Editing a nanobody against the TusE homolog of Haemophilus influenzae

The surface covered by this nanobody was a mostly helical patch on the sulfurtransferase TusE homolog of Haemophilus influenzae. Aromatic side chains lay there among acidic and other polar ones, offering both nonpolar surface and hydrogen-bond partners.

The target sequence was: MLNINGIEVETDKDGYLLHSQQWNEDAARAIAQLESIELTDAHWEVIYFVRDFYQEYNTSPAIRMLVKAMAEKLGADKGNSRYLQHLFPEGPAKQATKLAGLPKPAKCL

The starting nanobody was: QLQLVESGGGLVQAGGSMRLSCAASRNIVSAIMGWHRQAPGKQRELVAKIEYGEPIYADSVKGRFTISRDNTKNTVYLQMNSLKVEDTAVYYCAAFSVLHQEWYWGQGTQVTVSS

A model of the two together, with the target as the first chain:
Amino acid sequence: MLNINGIEVETDKDGYLLHSQQWNEDAARAIAQLESIELTDAHWEVIYFVRDFYQEYNTSPAIRMLVKAMAEKLGADKGNSRYLQHLFPEGPAKQATKLAGLPKPAKCL
Amino acid sequence: QLQLVESGGGLVQAGGSMRLSCAASRNIVSAIMGWHRQAPGKQRELVAKIEYGEPIYADSVKGRFTISRDNTKNTVYLQMNSLKVEDTAVYYCAAFSVLHQEWYWGQGTQVTVSS
């Protein structure tokens, strides 16, 4: 459960929003506090990149696809693992997806 | 394909109020969403935007115009108060895709302020 402006918003046990349409920038800030991330413009750029990706392709990008798509669209200085790991230390694809209010990725075995 | 459709424009007397609406064809919580306007013979200029959730206004409209967003209706609003003749323009809704590094534009709606 996240408390956003006095309204509780449902999350799963791992902190993913259950209803992605409830997402707004305040939800992202609340999740960032739980993830120990201080959001900067660089973080917002990736968050919105991932949201735009999801709306077009109906899936969250895995790390390899995120790196590739960001390199193609934003340049190699941002589309690389070192840049993304610096912004999202606990896992760029995981943390960016959670901050973007998108569904938890399906498990791969 | 994302489509933006403006409505609410028309003729209004100076000092009056008008609300513009921009309906999106799908869920649109973009990095930047907002309103631009173009008066005859002038370049298109920013009026108001929501950038990363933060409202930002051109100096010429600050205090008179209010931008807002209703995500449940996929709609962005521009409330225009204390209208002046110089506010006469075609008003365009715009959204920026970070993924494509592109602006998407509506068709525009005419606002005419008479003295």

All structures and outcomes described here came from computation, and none was measured in the laboratory. Residues were numbered sequentially along each chain, without an antibody numbering scheme. Each candidate was made from the best design so far, called the template, and compared with it.

The first candidate changed L to F at position 99, in the binder's CDR3 loop. L99 had rested against target F49, D52, F53 and E56, with a backbone hydrogen bond to D52. Predicted binding was about the same, and the edit was dropped. F99 kept those contacts and reached target Y57 and K73, so the site appeared to accommodate a ring without rewarding it.

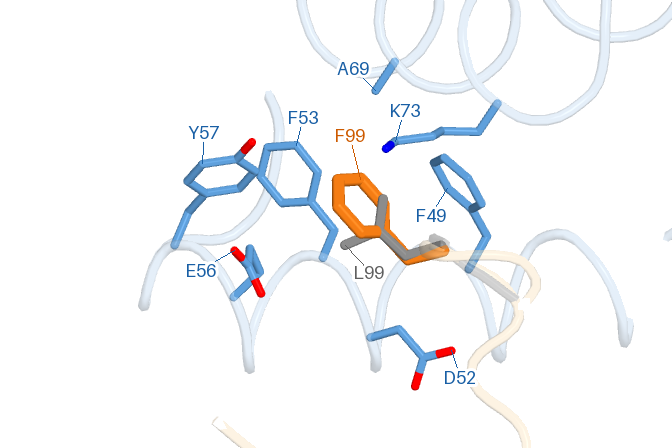
The edit L to F at position 99 is shown with the old side chain in gray, the new one in orange, and target residues including F49, F53, Y57 and K73 in blue. Dashes in these pictures mark polar contacts in a single prediction; the text counts only contacts that most of the models share.

The next candidate combined Y to S at position 52, in CDR2, with L to F at position 99. Binder Y52 had lain against target W44 and Y48, and L99 against the patch around F49 and F53. The pair was predicted to bind far more weakly and was discarded. No reliable bound arrangement emerged. Since F99 alone had been neutral, suspicion fell on serine, alone or in combination, which may have been too short to cover the target's rings.

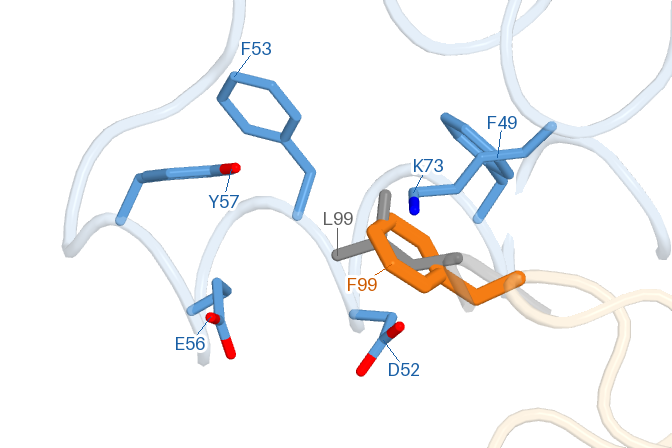
One edit of the pair, L to F at position 99, is shown with target F49, D52, F53, E56, Y57 and K73.

Another CDR3 edit was V to R at position 98. The valine had touched target Y48 and F49 while its backbone bonded to D52. This candidate was predicted to bind more weakly, so valine stayed. Arginine retained the same contacts, which left the loss unexplained, although a long, charged side chain may have been costly to fit against aromatic surface.

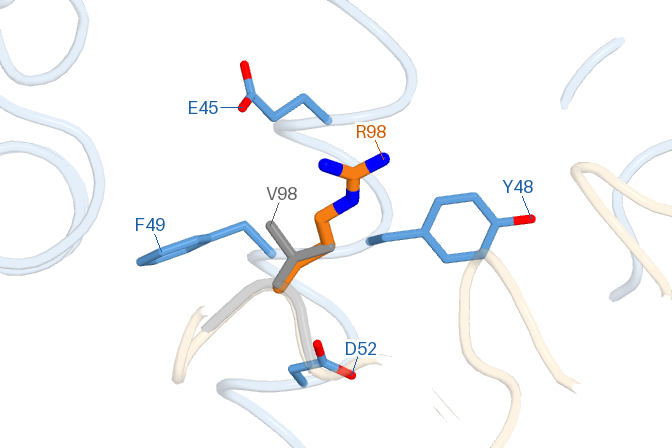
The edit V to R at position 98 is shown beside target E45, Y48, F49 and D52.

The edit Y to N at position 52 replaced the binder's ring against target W44 and Y48 with a small amide. Computed binding hardly changed, and the template stood. Asparagine still reached both target residues, suggesting that this position could do its job without an aromatic ring.

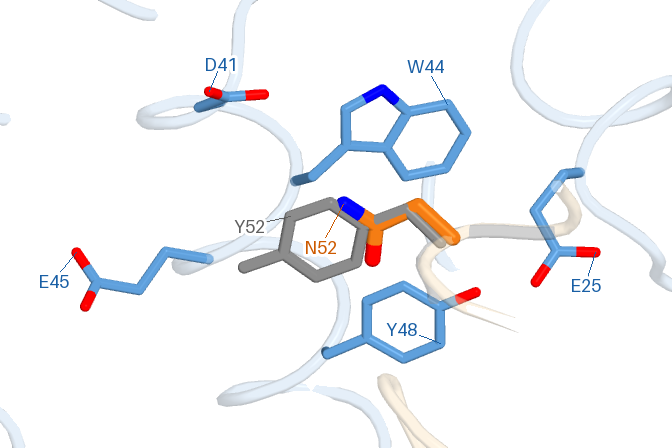
The edit Y to N at position 52 is shown near target D41, W44 and Y48.

Next came L to Y at position 99, where leucine had contacted target F49, D52, F53 and E56. The candidate was predicted to bind about as tightly as the template and was not kept. Tyrosine hydrogen-bonded to target Y57 and touched K73 but gave up E56, while binder N27 lost its backbone bond to target Q55. The gains and losses may have cancelled.

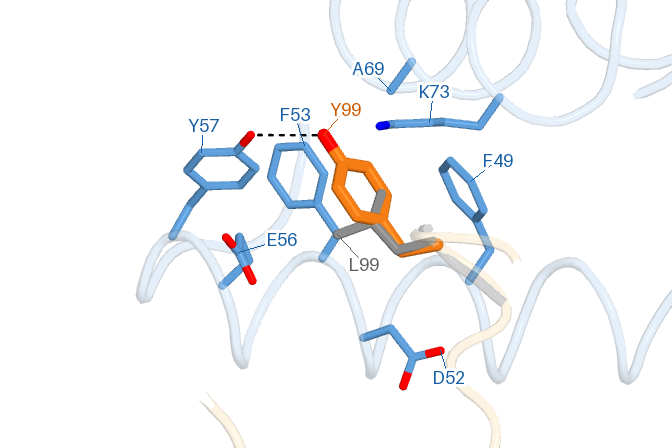
The edit L to Y at position 99 is shown among target F49, F53, E56, Y57 and K73.

In CDR1, S to P at position 30 replaced a residue that had only grazed target Y48. This design was predicted to bind more tightly and became the template. Proline made no closer contact itself, but binder R26 now lay against target Q55, and binder I28 against target R51. Because proline restricts the backbone, it plausibly steadied the loop in a shape that presented its neighbors to the target.

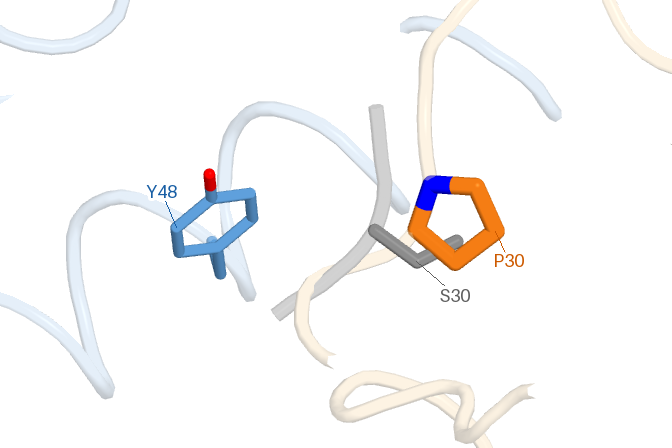
The edit S to P at position 30 is shown with target Y48.

With P30 in place, a candidate joined R to Y at position 26 with A to M at position 31. Binder R26 had formed a salt bridge with target D52 and touched Q55, while A31 had sat against target Y48. The result was predicted to bind more weakly, and neither edit was retained. Y26 kept the Q55 contact without the salt bridge, M31 scarcely reached Y48, and binder G53 lost its backbone bond to target E25. Either the lost charge or the added bulk could have been responsible.

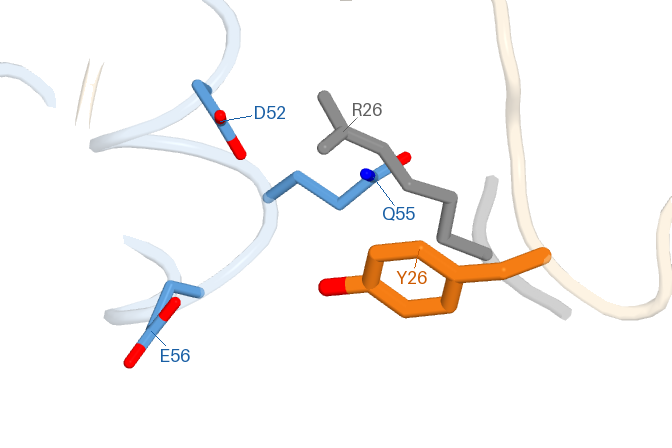
One edit of the pair, R to Y at position 26, is shown with target D52, Q55 and E56.

The edit V to L at position 29 lengthened a side chain that had brushed target Y48 and R51. Predicted affinity stayed level, leaving the template as it was. Leucine made only glancing contact with Y48, so its extra carbon probably buried little additional surface.

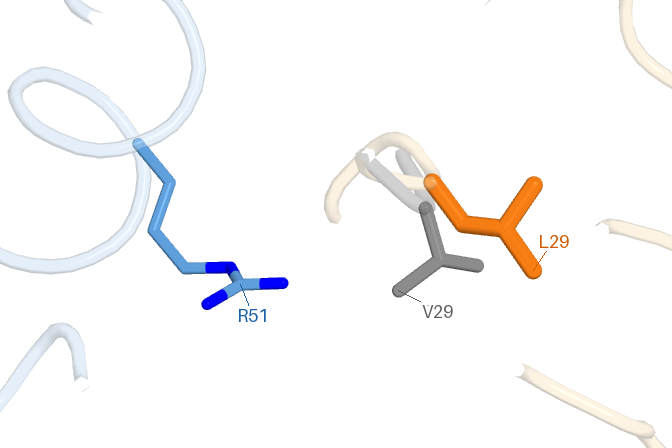
The edit V to L at position 29 is shown beside target R51.

Nearby, N to T at position 27 altered a residue that had bonded to target Q55 through its backbone. The model indicated no real change in binding, and asparagine remained. Threonine kept that bond and added a side-chain bond to Q55 and a backbone bond to target Q21. Exposed hydrogen bonds largely replace bonds to water, which may explain the lack of benefit.

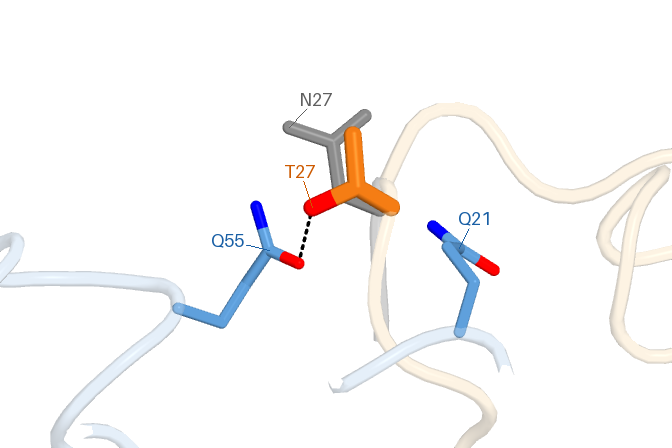
The edit N to T at position 27 is shown with target Q21 and Q55.

Back in CDR3, V to H at position 98 replaced a valine that, in this template, had nestled against target E45, Y48 and F49. The candidate was predicted to bind more weakly and was set aside. Histidine preserved the backbone bond to target D52 and the contacts with E45 and Y48, but lost F49. Together with the arginine result, this suggested a site suited to a compact, nonpolar side chain.

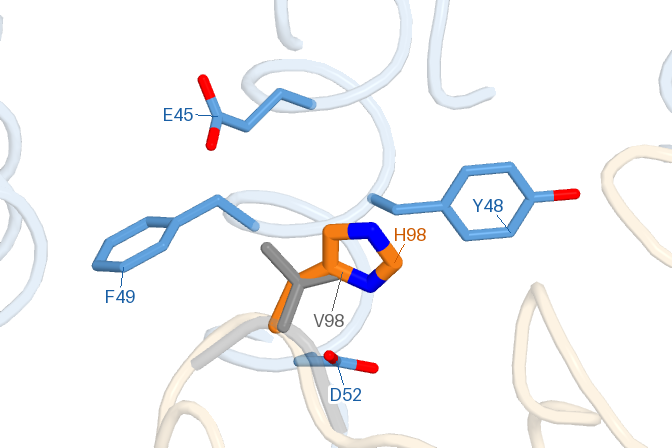
The edit V to H at position 98 is shown among target E45, Y48, F49 and D52.

The edit L to F at position 99 then recurred on the template carrying P30, where leucine still met target F49, D52, F53 and E56. Predicted binding was essentially unchanged, so leucine stayed. The ring again reached target Y57 and K73, but binder R26 and I28 lost their respective contacts with target Q55 and R51, possibly offsetting any gain.

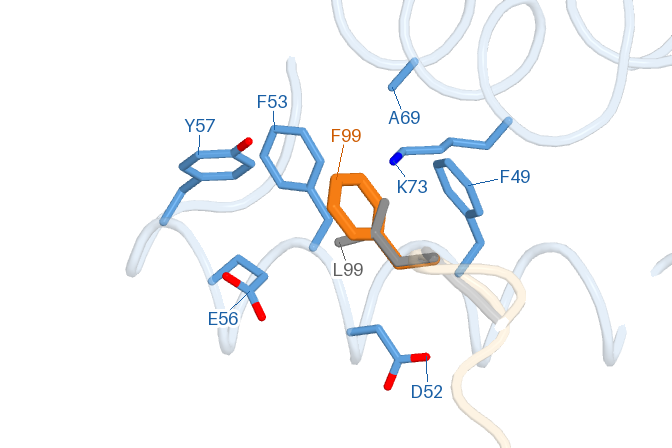
The edit L to F at position 99 is shown with target F49, F53, E56, Y57 and K73.

The following candidate carried N to S at position 27, shortening the residue whose backbone bonded to target Q55. It was expected to bind much like the template and was not adopted. Serine added a side-chain hydrogen bond to Q55, as threonine had, and this polar contact again appeared to be worth little.

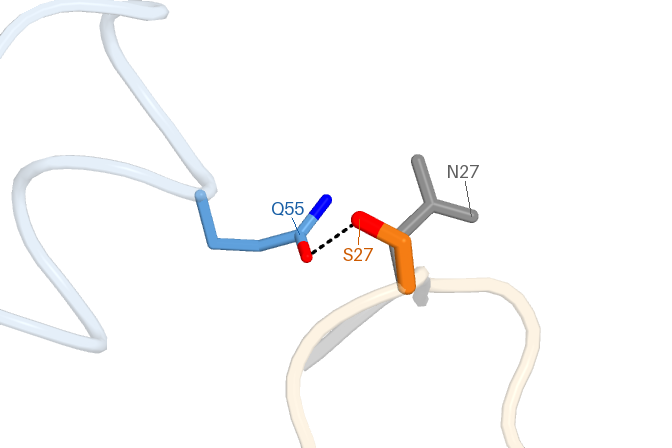
The edit N to S at position 27 is shown beside target Q55.

Two CDR1 edits came together in I to A at position 28 and P to F at position 30. I28 had touched target R51, Y54 and Q55, with a backbone bond to Q55, whereas P30 had skimmed target Y48. Modelled binding was about equal, and the template was retained. A28 kept only the packing against Q55, and F30 hardly met Y48. Binder V29 and H100 gained contacts with target W23 and E56, respectively, which may have compensated, although the two edits could not be judged separately.

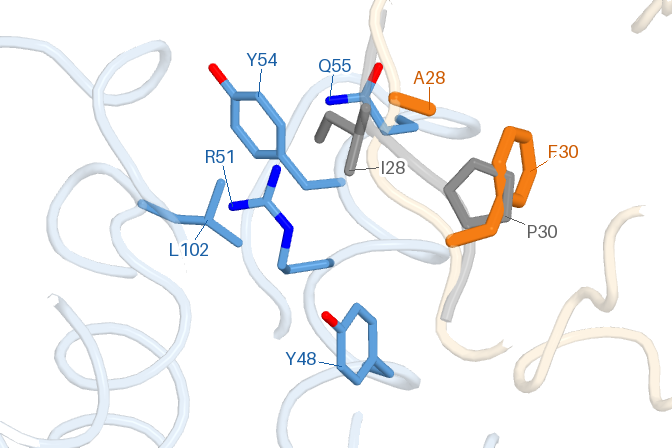
The edits I to A at position 28 and P to F at position 30 are shown with target Y48, R51, Y54 and Q55.

Another pair was V to I at position 29 and S to R at position 97. Both old residues had made only faint contacts, V29 with target Y48 and R51, and S97 with target D52. This candidate was predicted to bind more tightly, and both edits entered the template. I29 settled against target W23, while R97 lay along D52, formed a salt bridge with it and hydrogen-bonded to target Q55. Binder Y52 also reached target D41. Fuller contact at either edited position could have supplied the gain.

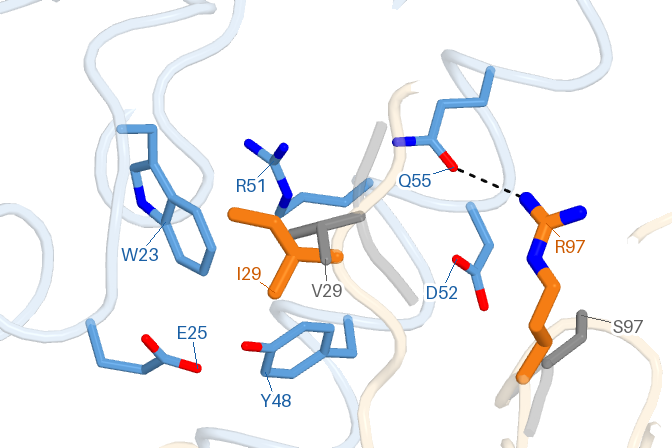
The edits V to I at position 29 and S to R at position 97 are shown with target W23, Y48, R51, D52 and Q55.

The edit R to L at position 97 then exchanged that arginine, with its salt bridge to target D52 and hydrogen bond to Q55, for a nonpolar residue. The design was predicted to bind more tightly still and became the template. Leucine simply rested against D52, so the contacts alone did not explain the improvement. It may have covered that surface without the cost of stripping water from a charged group and immobilizing a long side chain.

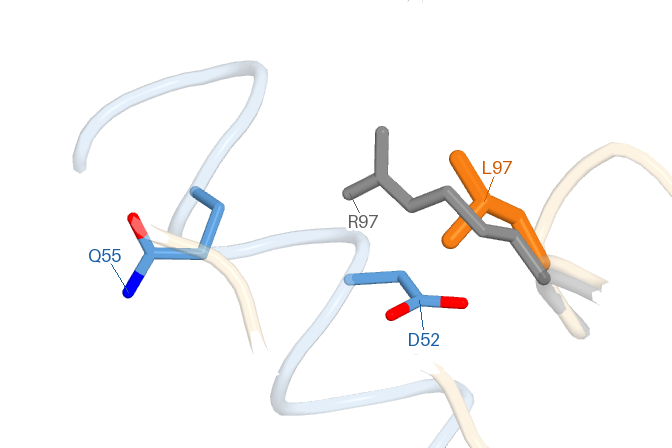
The edit R to L at position 97 is shown beside target D52 and Q55.

Farther along CDR3, H to Y at position 100 replaced a hydrogen-bond partner of target E56. The predicted affinity was similar, and histidine was kept. Tyrosine made the same bond, suggesting that either polar ring could serve. Binder L97 lost its packing against target D52 at no evident cost, a hint that this contact was not the whole of leucine's contribution.

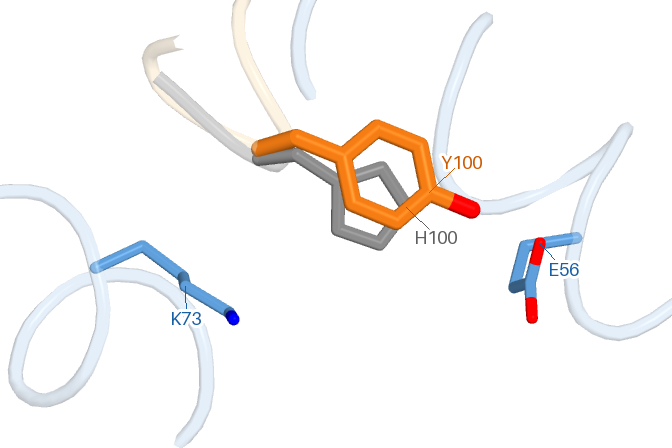
The edit H to Y at position 100 is shown with target E56 and K73.

A further candidate combined R to H at position 26 with L to K at position 99. In this template R26 had bonded to the backbone of target Q55, and L99 had covered target F49, D52, F53 and E56. The candidate was predicted to bind far more weakly and was rejected. H26 had no stable contact with the target. K99 remained against F49 and F53 and formed a salt bridge with E56, but binder H100 lost its bond to that glutamate. Placing a charge against the aromatic patch was a plausible penalty, though the loss of R26 could also have mattered.

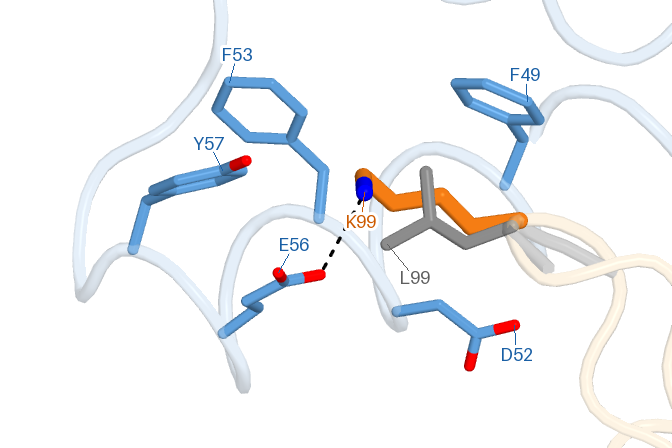
One edit of the pair, L to K at position 99, is shown among target F49, D52, F53, E56 and Y57.

The edits L to S at position 97 and L to F at position 99 replaced the leucine lying on target D52 and the one on the patch around F49 and F53. This design was predicted to bind far more weakly, and the template stood. S97 hydrogen-bonded to D52 and F99 reached target Y57 and K73, but binder I29 parted from target W23, and binder V98 from target E45. Since F99 had been neutral in earlier templates, losing L97 was the likelier cause, although that edit was not tested alone.

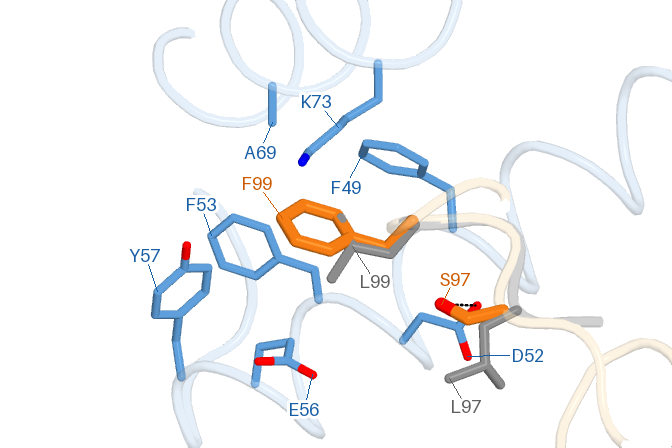
The edits L to S at position 97 and L to F at position 99 are shown with target F49, D52, F53, Y57 and K73.

The best design overall therefore carried V to I at position 29, S to P at position 30 and S to L at position 97, the last by way of arginine. It was predicted to bind far more tightly than the starting nanobody, and its interface was modelled with confidence.

Its sequence was: QLQLVESGGGLVQAGGSMRLSCAASRNIIPAIMGWHRQAPGKQRELVAKIEYGEPIYADSVKGRFTISRDNTKNTVYLQMNSLKVEDTAVYYCAAFLVLHQEWYWGQGTQVTVSS

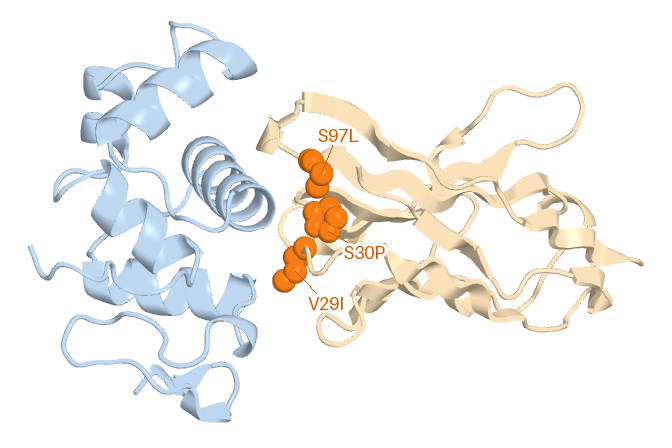
The whole final complex is shown with the target in pale blue, the binder in pale orange, and the side chains that differ from the start as orange spheres.

The predictions favored a binder that covered the target's aromatic patch with modestly sized nonpolar side chains. In CDR3, V98 lay on target Y48 and F49, and L99 on F49 and F53, while both bonded through their backbones to target D52. Leucine was preferred at position 97 even over an arginine that made a salt bridge. Aromatic rings were tolerated at position 99 without benefit, and either histidine or tyrosine at position 100 supplied the bond to target E56.

Around this core, the favored design had proline at position 30, I29 against target W23, a small A31 against target Y48, and a side chain at position 52, tyrosine or asparagine, able to reach target W44 and Y48. Binder G53 and framework R69 held target E25. The predictions argued against large polar or charged residues at position 98. Less certainly, because the edits came in pairs, they also disfavored serine at position 52 or 97, lysine at 99, methionine at 31 and replacement of R26. Extra hydrogen bonds from position 27 brought no predicted gain.